# Antibody variants against a Burkholderiales helix-turn-helix protein

Target, a helix-turn-helix type 11 domain-containing protein: MSMPAHDRLLAILSRNHIGLANAISGDALAKQMGCGARTIRALVLKLRENAVAVCGRPETGYYIANTAEEVDATCKLLETHGLHQLAVAARLRKTTLPELLGQLHLNT

Starting antibody Fv: VH: QVQLVQSGAEVKKPGASVKVSCKGSGYTFTNSNIHWVRQAPGQRLEWIGEIIVRVRIKYYNQKFKGRVTLTVDISASTAYMELSSLRSEDTAVYYCARTLNSPDSDGILDVWGQGTLVTVSS VL: DVVMTQSPLSLPVTPGEPASISCRSSQSLTDGEGNSYLNWYLQKPGQSPQLLIYGASNRASGVPDRFSGSGSGTDFTLKISRVEAEDVGVYYCMQFFLTEATFGQGTKVEIK

The site centred on a target helix bearing Arg8, Ala11, Ser14, Arg15 and Asn16, and extended to loop residues such as Met3, Ile18 and Asn66 and to helical Lys31 and Gln32. Antibody residues are marked HC (heavy chain) or LC (light chain), with sequential numbering along each chain. Each trial was compared with its parent, the best design up to that point. Every structure and binding outcome was computed, and none was measured.

## Trial 1: HC Gln52 and Gln54

Swapping in glutamine in place of both HC Ile52 and HC Arg54 left a far weaker predicted binder. In CDR-H2, the isoleucine had rested against target Ser14 and Arg15, while the arginine had contacted target Ile18 and hydrogen-bonded to Asn66. The variant could not be placed reliably, and this trial did not separate the two mutations. Neither was kept.

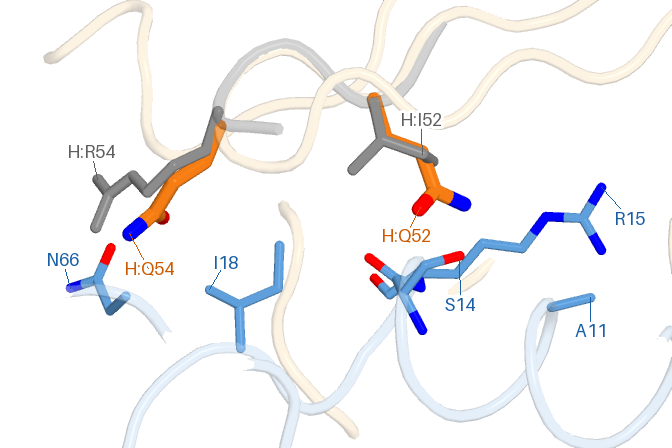
HC Gln52 and Gln54 (orange) overlaid on the parent's pose, with the old side chains in gray and target Ser14, Arg15, Ile18 and Asn66 in blue. Only one of the repeated predictions is pictured each time, with dashes for its possible hydrogen bonds; the text counts only contacts that most of the models share.

## Trial 2: HC Leu57

With leucine in place of HC Ile57, the antibody was predicted to bind much like the parent. Isoleucine had grazed target Leu10 and Ser14, whereas leucine settled against Leu10. The closer hydrophobic contact brought no evident advantage, so isoleucine stayed.

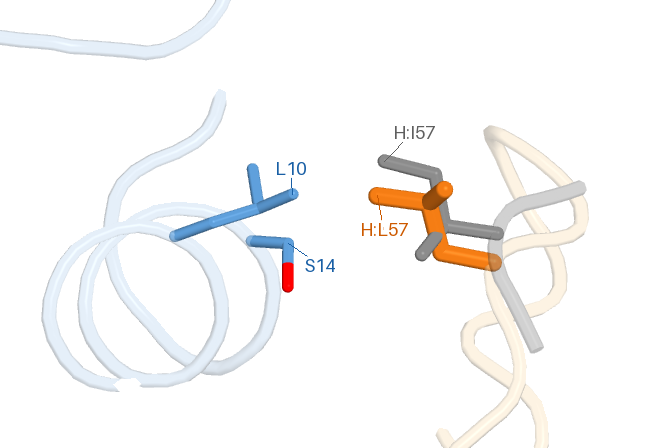
Leucine in place of HC Ile57, beside target Leu10 and Ser14.

## Trial 3: LC His98

In silico, histidine in place of LC Leu98 improved affinity over the parent. The CDR-L3 leucine had lain against target Met3 and Arg8, its backbone hydrogen-bonded to Arg15. Histidine only brushed Met3 and Arg15, although HC Tyr59 gained a hydrogen bond to the backbone of target Leu10. These contacts did not readily explain the improvement. The variant became the parent.

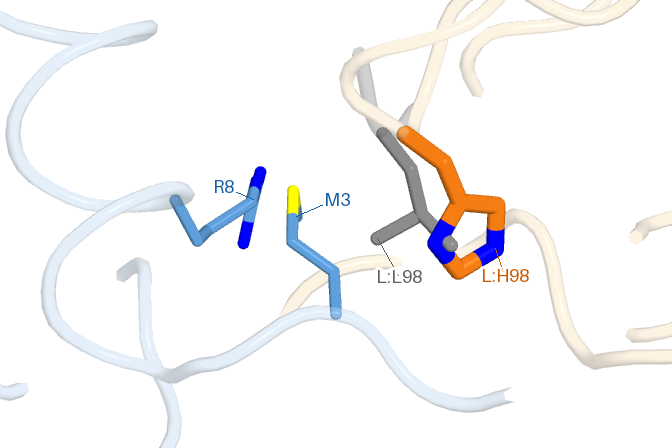
Histidine in place of LC Leu98, with target Met3 and Arg8.

## Trial 4: HC His54 and Asn102

Putting histidine in place of HC Arg54 and asparagine in place of HC Ser102 gave a weaker predicted binder. Histidine preserved the contact with target Ile18 and the hydrogen bond to Asn66. In CDR-H3, the asparagine lost serine's backbone hydrogen bond to target Asn16, though HC Asp106 picked up a bond to that residue. The asparagine seemed the likelier cause, but was not tested alone. Both mutations were dropped.

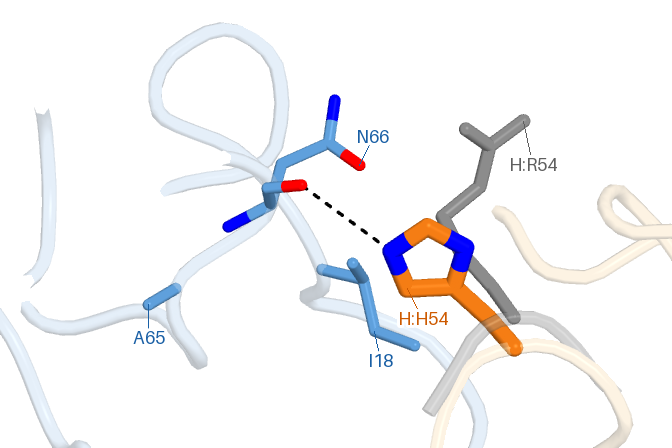
Histidine in place of HC Arg54, near target Ile18, Ala65 and Asn66.

## Trial 5: HC Tyr101 and LC Asn31

With tyrosine in place of HC Asn101 and asparagine in place of LC Asp31, modelled binding was far looser. HC Asn101 had hydrogen-bonded to the backbone of target Ser14 and Arg15, and LC Asp31 had leaned on target Gln32. No dependable pose emerged. A bulky ring may not have fitted so near the target backbone, though the LC mutation could also have contributed. The parent stood.

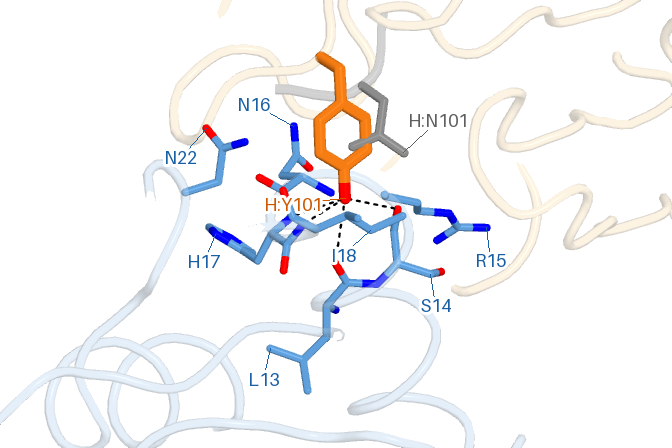
Tyrosine in place of HC Asn101, with target Ser14, Arg15, Asn16 and Ile18.

## Trial 6: HC Gln50

Computed affinity declined with glutamine in place of HC Glu50. The CDR-H2 glutamate had formed a salt bridge with target Arg15, which the similarly sized but neutral glutamine scarcely reached. HC Asn33 and HC Ile52 also lost contacts with that arginine. A new salt bridge to it from HC Asp106 did not make up the difference, suggesting that the placement of the charge mattered. Glutamate was retained.

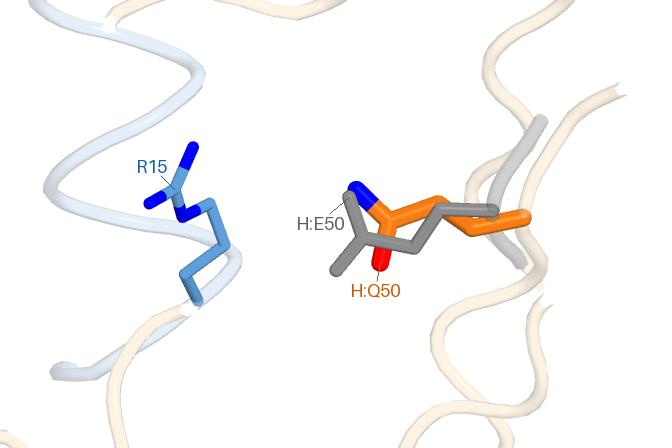
Glutamine in place of HC Glu50, beside target Arg15.

## Trial 7: HC Glu52

Swapping in glutamate in place of HC Ile52 left a far weaker predicted binder, which was discarded. Isoleucine had covered target Ser14 and Arg15, while the variant had no trustworthy pose. Together with trial 1, this suggested a need for a nonpolar side chain here, perhaps because burying a polar group strips it of water.

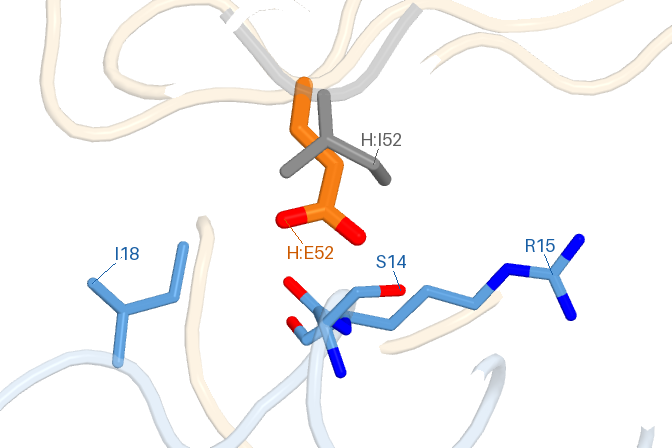
HC Glu52 overlaid on the parent's pose, with target Ser14, Arg15 and Ile18.

## Trial 8: HC Gln101

With glutamine in place of HC Asn101, the antibody was predicted to bind far more loosely, and its position on the target became uncertain. Glutamine offered the same amide on a chain one methylene longer. That extra reach probably spoiled the geometry of the hydrogen bonds to the backbone of target Ser14 and Arg15. Asparagine stayed.

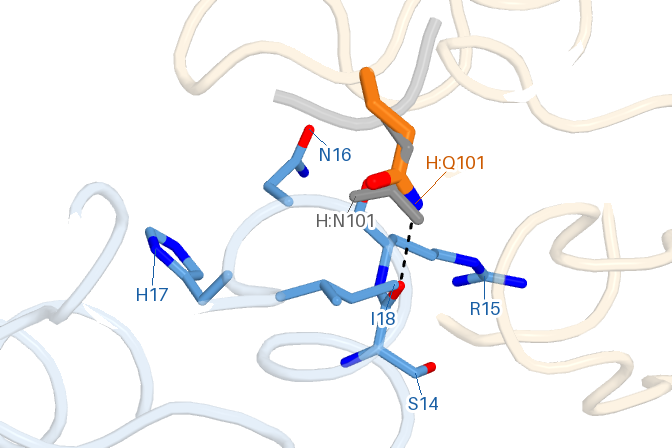
Glutamine in place of HC Asn101, alongside target Ser14 through Ile18.

## Trial 9: HC Asn54

In silico, affinity with asparagine in place of HC Arg54 was on par with the parent. The shorter, neutral side chain still met target Ile18 but gave up the hydrogen bond to Asn66. Neither that bond nor the positive charge appeared essential. The parent was unchanged.

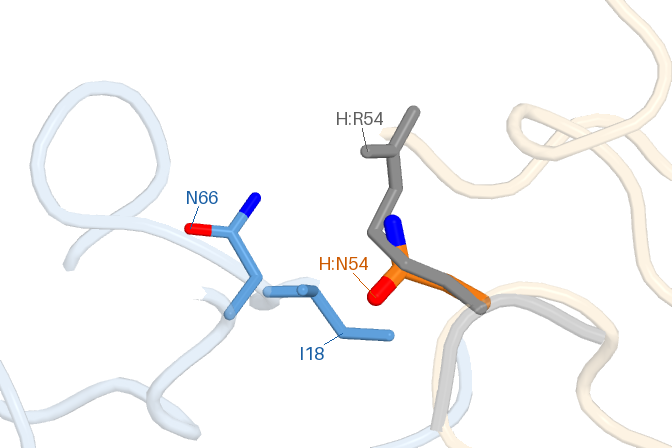
Asparagine in place of HC Arg54, near target Ile18 and Asn66.

## Trial 10: LC Pro33

Introducing proline in place of LC Glu33 made an about equally good predicted binder. Both residues sat against target Lys31 and Gln32, so this CDR-L1 position apparently needed no negative charge, despite the nearby lysine. The mutation was not carried forward.

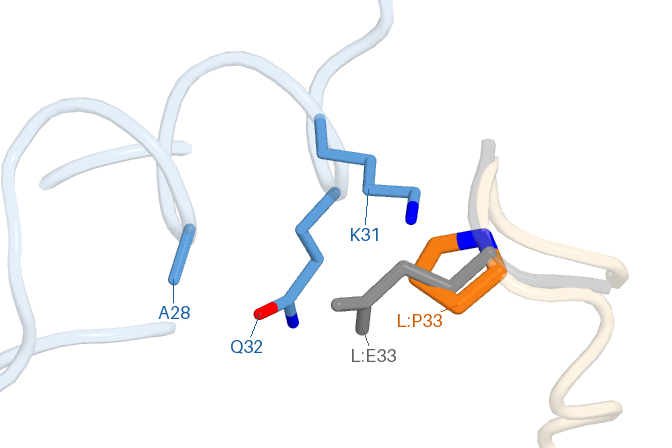
Proline in place of LC Glu33, with target Ala28, Lys31 and Gln32.

## Trial 11: LC Leu96

With leucine in place of LC Phe96, modelled binding was tighter. Both side chains lay against target Arg15, so the contacts alone did not explain the gain. The smaller, more flexible leucine may have accommodated the arginine more comfortably. This variant became the parent, carrying LC Leu96 and His98.

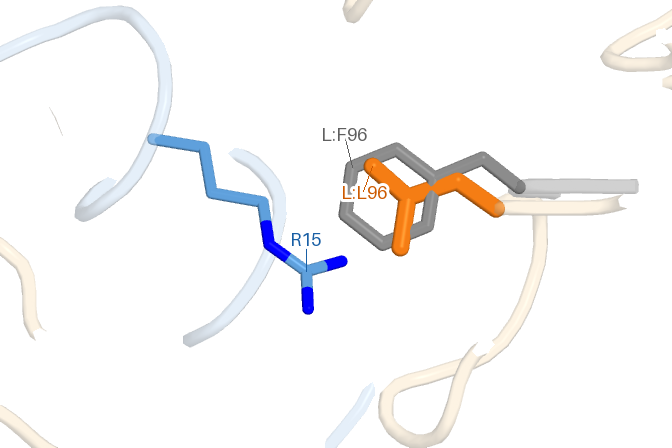
Leucine in place of LC Phe96, beside target Arg15.

## Trial 12: LC His31

Computed affinity fell below the parent's with histidine in place of LC Asp31. Histidine kept the contact with target Gln32 and added one with target Met33. However, LC Gly32 lost its backbone-to-backbone hydrogen bond with target Gln32, and LC Glu33 lost touch with target Lys31. The larger ring had probably nudged CDR-L1 out of position. Aspartate was kept.

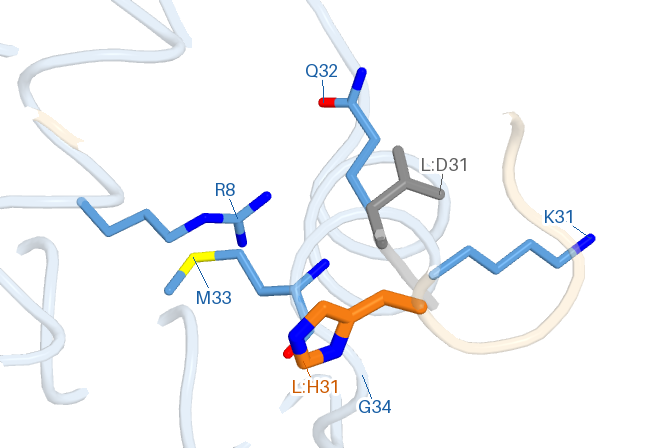
Histidine in place of LC Asp31, near target Lys31, Gln32 and Met33.

## Trial 13: HC Ser54 and LC Tyr27

Swapping in serine in place of HC Arg54 and tyrosine in place of LC Gln27 produced a stronger predicted binder. Serine lost the hydrogen bond to target Asn66 and only skimmed Ile18. Where glutamine had hardly reached target Met1, tyrosine rested against both Met1 and Met3.

LC His98 also gained a hydrogen bond to the backbone of target Pro4 and contacts with Asp7 and Arg8, while HC Asn101 parted from target Ile18 and LC Thr99 from target Met3. Aromatic rings pair well with methionine, which made tyrosine a plausible contributor, but neither mutation was tested alone. Both entered the parent.

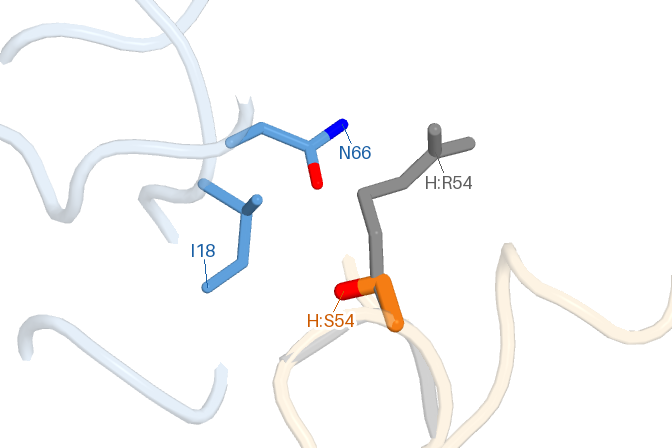
Serine in place of HC Arg54, with target Ile18 and Asn66.

## Trial 14: LC Trp96 and Asp97

With tryptophan in place of LC Leu96 and aspartate in place of LC Phe97, predicted binding was far looser. Leucine had flanked target Arg15, and phenylalanine had held target Arg8 through packing and a backbone hydrogen bond. The variant yielded no reliable complex. Crowding by tryptophan, loss of the phenyl ring, or both could have been responsible. Neither mutation was kept.

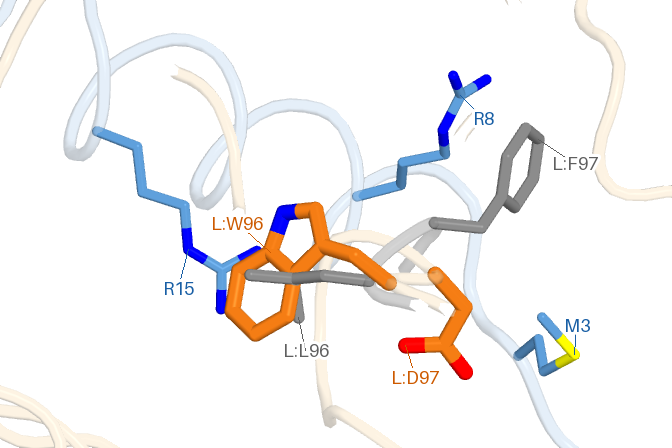
LC Trp96 and Asp97 overlaid on the parent's pose, with target Met3, Arg8 and Arg15.

## Trial 15: LC Gln37

In silico, affinity dropped steeply with glutamine in place of LC Tyr37. Tyrosine had hydrogen-bonded to target Gln32, whereas glutamine made no lasting contact with the target. LC Phe97 and His98 also lost their hydrogen bonds to target Arg8 and Pro4, respectively. The long, rigid tyrosine may have helped seat the light chain, and it was retained.

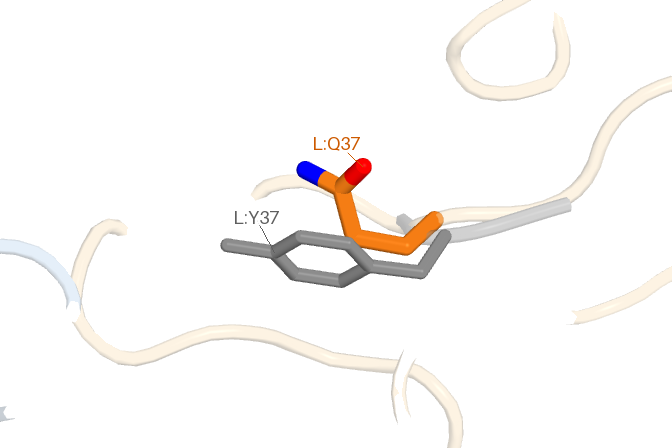
Glutamine in place of LC Tyr37, with the parent overlaid on the new pose and no target residue near enough to draw.

## Trial 16: HC Ala101

Putting alanine in place of HC Asn101 left a far weaker predicted binder. A methyl group could not replace the hydrogen bonds to the backbone of target Ser14 and Arg15, and alanine held no consistent contact. HC Asn33 and Ser102 also lost their bonds to target Arg15 and Asn16, respectively, suggesting that the asparagine had steadied its surroundings. The parent stood.

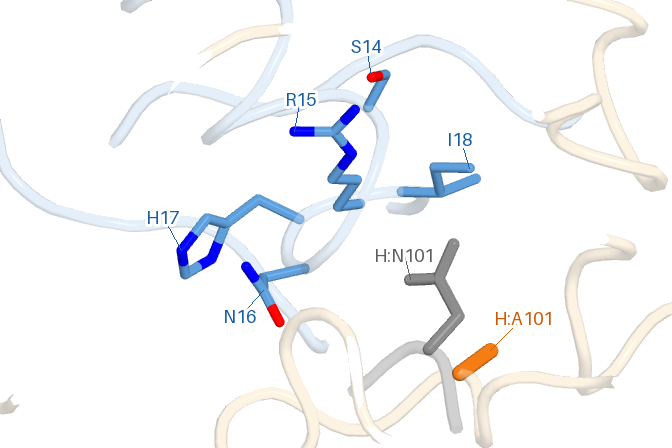
Alanine in place of HC Asn101, alongside target Ser14 through Ile18.

## The resulting design

Best design overall: VH: QVQLVQSGAEVKKPGASVKVSCKGSGYTFTNSNIHWVRQAPGQRLEWIGEIIVSVRIKYYNQKFKGRVTLTVDISASTAYMELSSLRSEDTAVYYCARTLNSPDSDGILDVWGQGTLVTVSS VL: DVVMTQSPLSLPVTPGEPASISCRSSYSLTDGEGNSYLNWYLQKPGQSPQLLIYGASNRASGVPDRFSGSGSGTDFTLKISRVEAEDVGVYYCMQLFHTEATFGQGTKVEIK

It carried HC Ser54 and LC Tyr27, Leu96 and His98. Its predicted binding was far better than that of the starting antibody, and its interface was modelled with confidence.

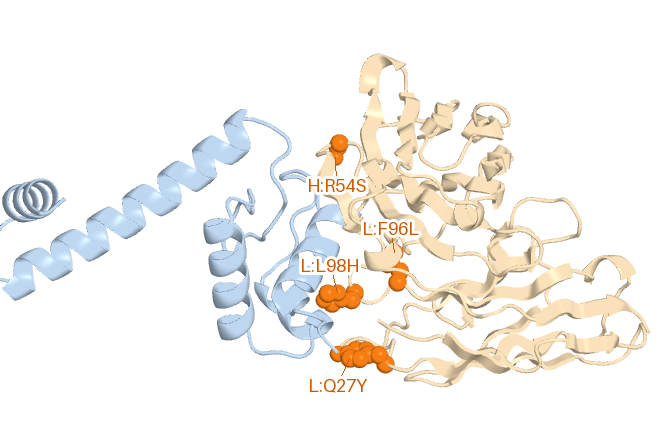
The whole final complex, with the target pale blue, the antibody pale orange and side chains that differ from the start as orange spheres.

## What the target wanted from a binder

The predictions favored surrounding target Arg15 with a negative charge at HC 50, a nonpolar side chain at HC 52, and leucine over phenylalanine at LC 96. Asparagines at HC 33 and HC 101 bonded to its backbone, and at HC 101 both longer and shorter replacements were very costly.

Around target Gln32, the models favored LC Tyr37 and the compact LC Asp31. Toward the target's N-terminus, the best design presented rings at LC 27, 97 and 98, although only LC His98 was tested alone. HC 54, HC 57 and LC 33 each tolerated a substitution.

The predictions argued against neutralizing HC Glu50, making HC 52 polar, replacing HC Asn101, shortening LC Tyr37, enlarging LC Asp31, or combining LC Trp96 with Asp97.